The target was a YlxR family protein from Arthrobacter, or possibly one domain of it. Its binding site was assembled from strands, loops and part of a helix, and was rich in arginine. The binder was a helical minibinder of 92 residues.

Target sequence: MQQRAPEAAPPQRTCIGCRRREDQAVLLRLAVEEIGGVATVVVDPVRRRPGRGAWMHHEPECVELAVKRHAFGRAFRAKVDSSAVVDQFRAHDEAATTAGPRHTNRPT

Starting binder sequence: SFDEYDNMTASELVRYFEEEPIDEPDELRYFADHVLSAPDLTRDDLERLLKVVSEMVSDMELENPGEWDEWERRLFEVLIYFRDELRRRLGQ

Folding the sequences together gives this model.
């Protein structure tokens, strides 16, 4: 099998919340796990869970946009319970104490 | 750049699409054109792709299209394009 040239850029993904393209490393992978018979959205930080994935910034603003835009159901093509991820992402930025959105300019 | 697809077989492209959402309209259009050009695409591959695309179309049809922004309109247009191309190849 031919190898790609060393100059290949890292994979990019689109945040399902804010819809910005980012290097994959900037985003957290989300996956679905059956918990108690319910398809449940979980964070997959080491990117090892099998099955369909989605990608999102680990920021409250992006989780709020994902909820508003019905992005979890769309990304996973299923009725999913996203409540644990939503709560986790909301809690992540509360200790930072700023309500402002993350600045979206990428350094280049 | 969407060139990560350039080194995948048809089977790998189909599995990727089943496992990773492509809900960015330009990426989806690139993926669709690329996979439809794969020389090793089988009828089973087409049927698997059509299943996924049809589910995405059906899910979006249950939303409120009057509230869609430009992104969602473009995404839906690309999904319809992809579905119609798949149907044509399957004789549907």
């Amino acid at each position: 099998m031919q190898q790609r040239a060393p100059e290949a850029a890292p994979p990019q993904r689109t945040c399902i919340g804010c819809r910005r393209r980012e290097d994959q490393a900037v985003l957290l992978r989300l996956a679905v796990e059956e918990i108690g018979g319910v398809a449940t959205v979980v964070v997959d930080p080491v990117r090892r869970r099998p099955g369909r994935g989605a990608w999102m910034h680990h920021e409250p603003e992006c989780v709020e946009l994902a909820v508003k835009r019905h992005a979890f159901g769309r990304a996973f093509r299923a009725k999913v319970d996203s409540s644990a991820v939503v709560d986790q992402f909301r809690a992540h930025d509360e200790a930072a104490t700023t309500a402002g959105p993350r600045h979206t300019n990428r350094p280049t | 750049s969407f060139d990560e697809y350039d080194n995948m077989t048809a089977s790998e492209l189909v599995r990727y699409f089943e496992e990773e959402p492509i809900d960015e309209p330009d990426e989806l259009r690139y993926f669709a054109d690329h996979v439809l050009s794969a020389p090793d695409l089988t009828r089973d591959d087409l049927e698997r792709l059509l299943k996924v695309v049809s589910e995405m179309v059906s899910d979006m049809e249950l939303e409120n299209p009057g509230e869609w922004d430009e992104w969602e309109r473009r995404l839906f247009e690309v999904l319809i394009y992809f579905r119609d191309e798949l149907r044509r190849r399957l004789g549907q």

The site took in the target's stretch from P11 to R21, its loop and strand from G51 to W55, and its helix and adjoining loops from R69 to K79. The starting binder met this surface largely with acidic side chains, among them E4 against target R13, E27 against R21, E63 against R74, and E72 against both R19 and R74. Every structure and binding effect described here was predicted by computation, not measured. Each step made one replacement in the binder, starting from the best design so far, and was judged against that design.

The first step, D23I, gave a design that was superior by the score. In its binder loop, the aspartate had only grazed target I16, whereas the isoleucine rested against both T14 and I16. A carboxylate is costly to strip of water and offers little to an aliphatic neighbour, so the gain probably came from matching one nonpolar surface with another. I23 was carried forward.

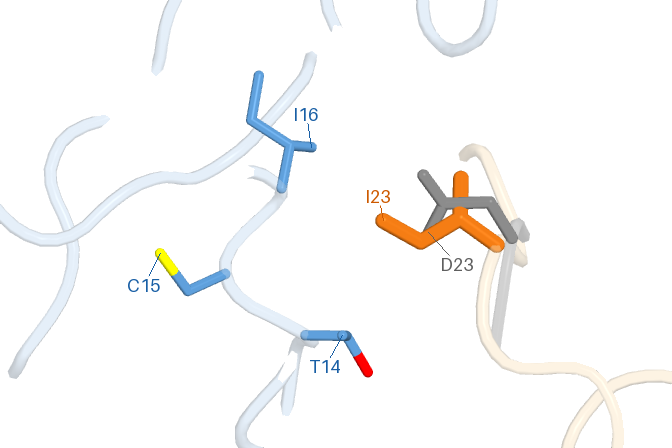
The D23I replacement, with the old side chain in gray, the new one in orange, and target residues T14, C15 and I16 in blue. Throughout, dashed lines are the polar contacts of just the one model drawn; the text counts only contacts that most of the models share.

At the same position, I23S proved inferior by the score. The serine gave up the isoleucine's packing against target T14 and I16 and, like the original aspartate, made only marginal contact with I16. Since serine is neutral, this suggested that the isoleucine had done more than remove a charge, and that its nonpolar bulk mattered. The binder kept I23.

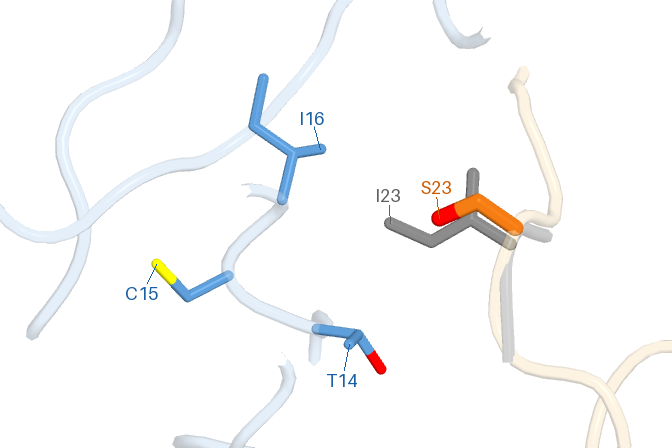
The I23S replacement beside target T14, C15 and I16.

The charge reversal E63K, in another binder loop, was inferior to the best design so far. The glutamate had formed a salt bridge with target R74. The lysine lay against target H70, but it also brought a positive charge close to R74. An attraction had thus become a likely repulsion, which the contact with H70 apparently could not offset, and E63 stayed.

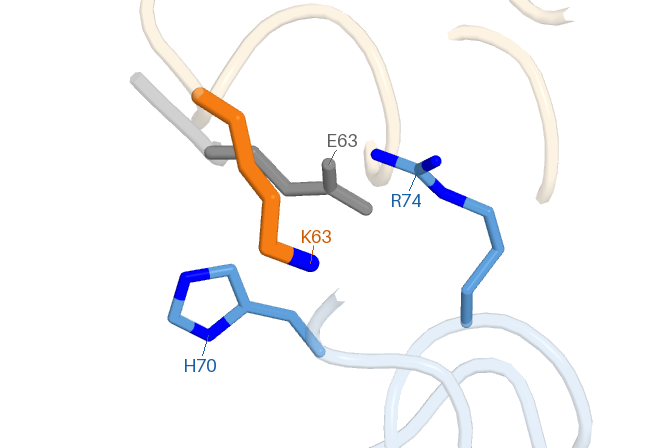
The E63K replacement with target H70 and R74.

With E63Q, the score was about unchanged. Glutamine has nearly the shape of glutamate without the charge, and it formed a hydrogen bond to target R74 in place of the salt bridge. Read alongside the lysine result, this implied that a neutral polar partner served R74 adequately here, and that the trouble with lysine lay more in its positive charge than in the loss of the acid. The replacement was not adopted.

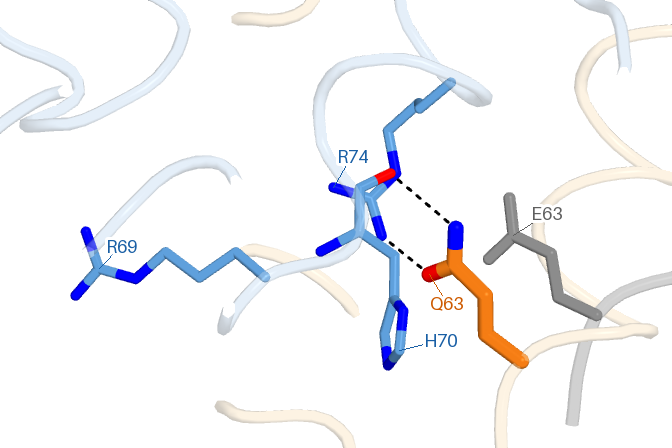
The E63Q replacement near target R69, H70 and R74.

L75P, in the binder's fifth helix, yielded an inferior design by the score. Neither side chain had much direct contact, the leucine brushing target R74 and the proline brushing R19. The larger changes were among their neighbours. Binder D69 and E72 both lost their salt bridges to target R19, and E72 no longer lay against R74. Instead, D69 paired with target R69, while binder W71 leaned on R69 and gained a backbone hydrogen bond to R19. Proline lacks the amide hydrogen that a helix uses for its own hydrogen bonding, so it plausibly distorted this segment into a less favorable arrangement. L75 was retained.

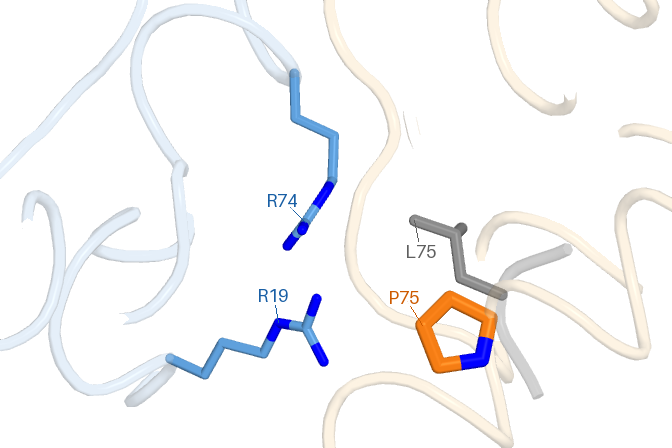
The L75P replacement with target R19 and R74.

In the second helix, Y16F made the binder superior by the score. The tyrosine had both packed against target R13 and formed a hydrogen bond with it, and the phenylalanine preserved only the packing. These contacts did not by themselves explain the gain. One possibility is that the hydroxyl cost more in lost hydration than its hydrogen bond repaid, while the ring supplied the useful contact. F16 joined I23 in the best design so far.

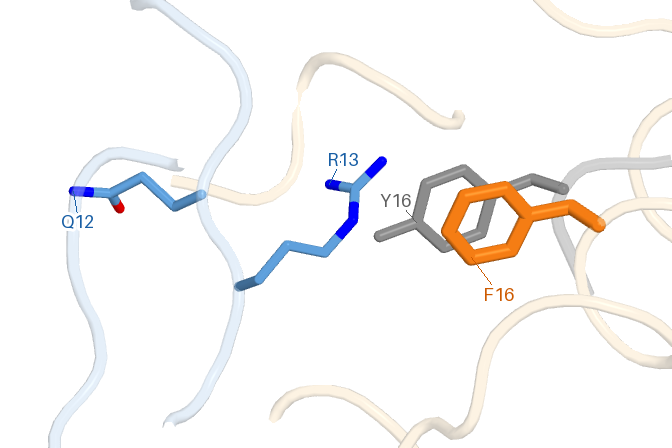
The Y16F replacement beside target Q12 and R13.

E55F, in the fourth helix, came out about level with that design. A salt bridge to target R77 gave way to packing of the new ring against the same arginine, and binder F17 gained a backbone hydrogen bond to R77. Arginine can engage an acid through its charge or an aromatic ring through its flat head and aliphatic stem, and here the two arrangements seemed to be of similar worth. E55 remained in place.

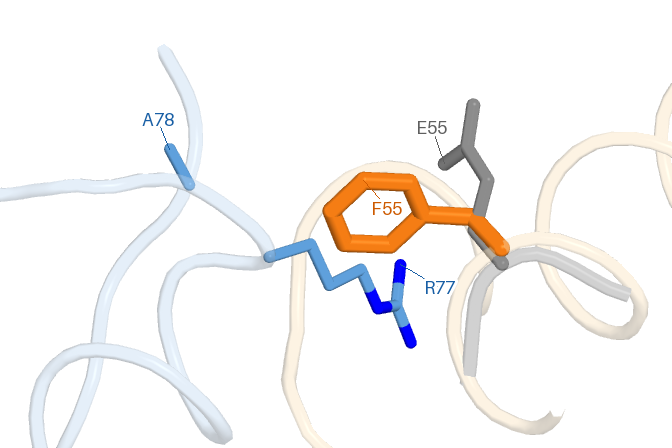
The E55F replacement next to target R77 and A78.

The score likewise did not distinguish E12T from the best design so far. At this position in the second helix, neither glutamate nor threonine held a lasting contact with the target. Binder E18 lost its backbone hydrogen bond to target R52, with no evident net cost. The threonine was not carried forward.

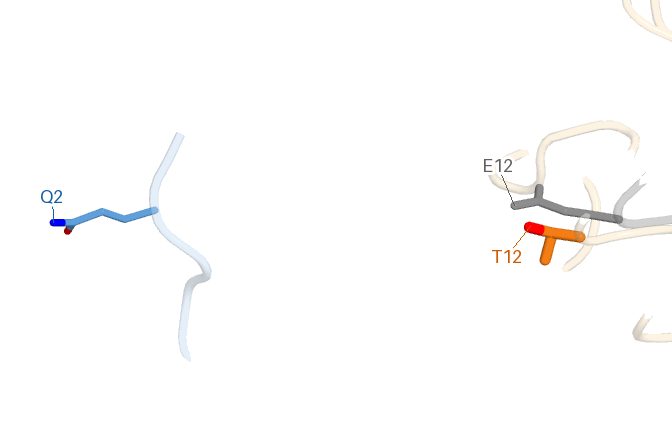
The E12T replacement, shown with target Q2.

Shortening an acid in the first helix, through E4D, left the design inferior by the score. The glutamate had made a salt bridge with target R13, but the aspartate only skimmed P10, P11 and Q12. New packing elsewhere, of binder E20 against target W55 and binder D59 against target R77, did not make up the difference. Because the charge was the same, the likely cause was reach: with one methylene fewer, the carboxylate no longer met R13. E4 was kept.

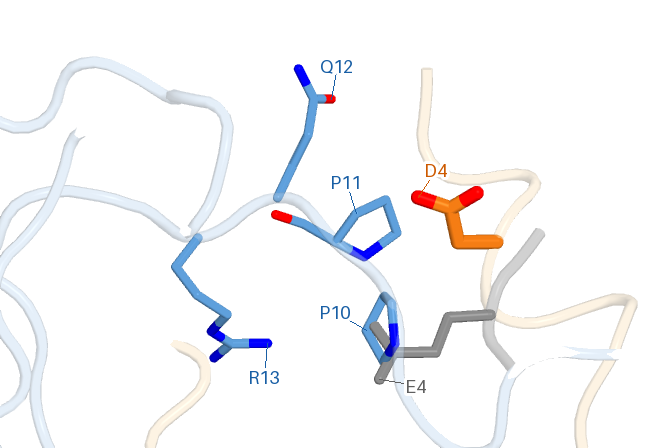
The E4D replacement alongside target P10, P11, Q12 and R13.

I23V was roughly equivalent by the score. Although a carbon smaller, the valine still sat against target T14 and I16, and the neighbouring binder residue E24 came into contact with T14 as well. Both isoleucine and valine are branched and nonpolar, and this patch appeared to accept either. With nothing gained, the isoleucine stayed.

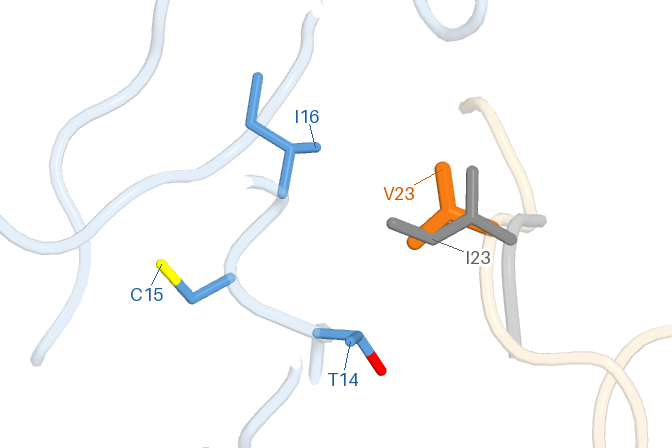
The I23V replacement with target T14, C15 and I16.

The next step, I23H, produced a design that was far inferior by the score. The histidine left target T14 and I16 and settled against R74 and A75, and binder W71 also lost its packing on T14. A polar, flat ring was probably a poor fit for a patch that had suited branched aliphatic side chains. The wider loss of contact around T14 may account for the size of the penalty. I23 was again retained.

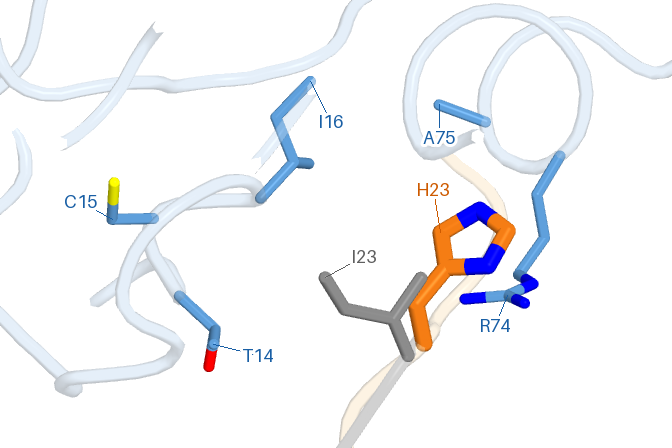
The I23H replacement among target T14, C15, I16, R74 and A75.

D6E, in the first helix, made no appreciable difference to the score. Neither acid had a persistent partner on the target. The same difference of one methylene had mattered at binder position 4, which suggested that length counted where there was something to reach. The design continued with D6.

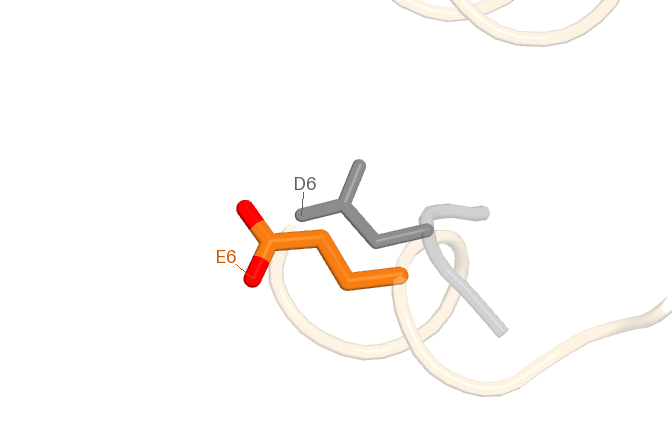
The D6E replacement, with no target residue near enough to be drawn.

By the score, E4Q was inferior to the best design so far. The glutamine had the length of glutamate, but in place of the salt bridge to target R13 it made only glancing contacts with P11, Q12, R13 and R21. Binder E20, which by then also formed a salt bridge with R13, lost that pairing too. Together with E4D, this indicated that position 4 needed both charge and reach, unlike position 63, where the same amide had been tolerated. The glutamate was kept.

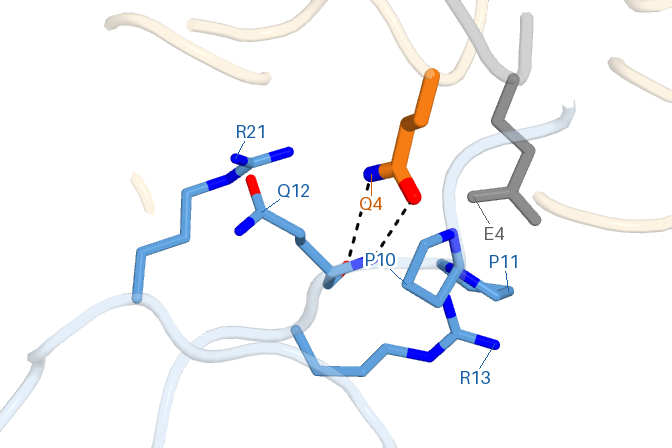
The E4Q replacement with target P10, P11, Q12, R13 and R21.

D59M, in the fourth helix, was far superior by the score. The aspartate had scarcely reached target R77, whereas the methionine lay across G73, R77 and A78. Packing also appeared on either side of it, between binder E55 and target R77 and between binder M60 and target R74. Glycine, alanine and the stem of an arginine can form a largely nonpolar surface even within a basic site. The long, flexible methionine probably fitted that surface as a short carboxylate could not, and may have helped seat the surrounding helix. M59 was carried forward with F16 and I23.

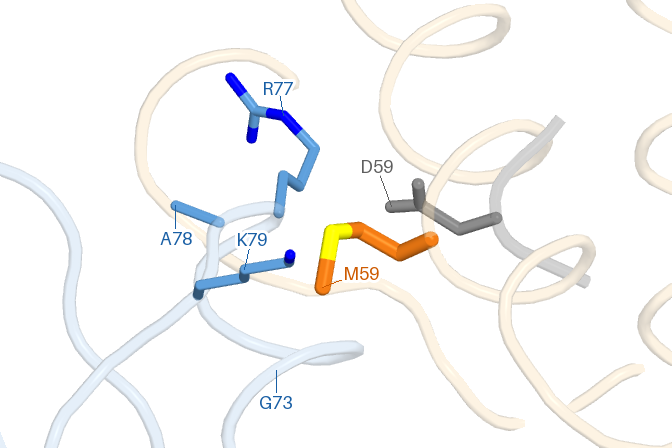
The D59M replacement beside target G73, R77, A78 and K79.

On this new background, E63H scored about the same. The glutamate had been resting against target H70 while forming its salt bridge with R74. The histidine kept only the H70 contact, and binder E72 lost its packing against R74. As with glutamine, the salt bridge from position 63 seemed dispensable when a mostly uncharged residue took the glutamate's place. E63 was left as it was.

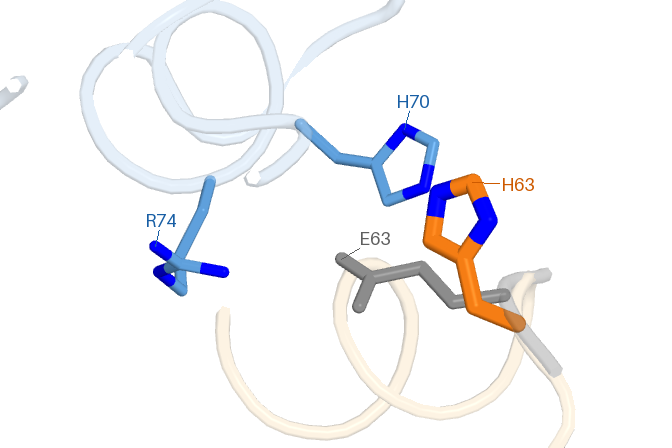
The E63H replacement near target H70 and R74.

E18D, in the second helix, was neither superior nor inferior by the score. The backbone hydrogen bond to target R77 persisted, and the aspartate added a salt bridge to R77 and a backbone hydrogen bond to R52. The contacts alone did not explain why these additions brought no benefit, though polar bonds often do little more than replace bonds to water. E18 was retained.

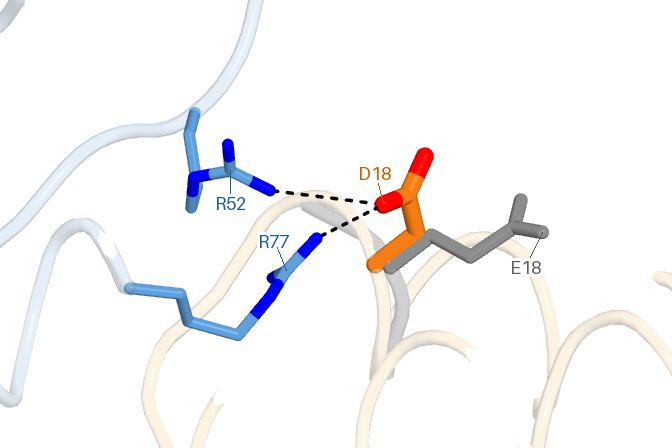
The E18D replacement with target R52 and R77.

The best design of the series was Y16F/D23I/D59M. It was far superior to the starting binder by the score, and its interface was predicted with confidence.

Final binder sequence: SFDEYDNMTASELVRFFEEEPIIEPDELRYFADHVLSAPDLTRDDLERLLKVVSEMVSMMELENPGEWDEWERRLFEVLIYFRDELRRRLGQ

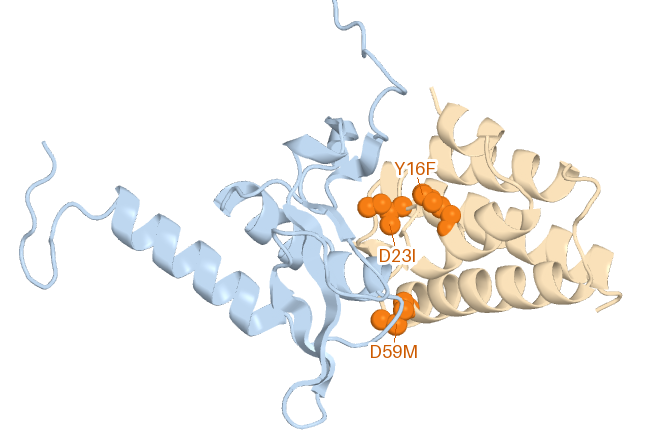
The whole final complex, with the target in pale blue, the binder in pale orange, and the side chains that differ from the start as orange spheres.

For this target, the predictions favored a binder that combined well-placed acids with nonpolar packing. The nonpolar positions were methionine at 59, across target G73, R77 and A78, which gave the largest gain; isoleucine or valine at 23, against T14 and I16; and phenylalanine in preference to tyrosine at 16, against R13. Among the acids tested, binder E4 was the most exacting, apparently needing both its length and its charge to pair with R13. The modelled interface also held salt bridges from binder E20 to target R13, E27 to R21, D69 to R19, and E72 to R19 and R74, along with a backbone hydrogen bond from E19 to G53 and packing by binder F2, P21, V52, M56, M60 and W71, although none of these positions was varied.

The predictions disfavored aspartate, serine and especially histidine at binder position 23, a shortened or neutralized acid at 4, lysine at 63 near target R74, and proline at 75 within the fifth helix. They were indifferent to the replacements tried at 6, 12, 18 and 55, and to glutamine or histidine at 63. Despite the site's many arginines, the favored design placed nonpolar side chains where aspartates had found no partner, and kept the acids that reached one.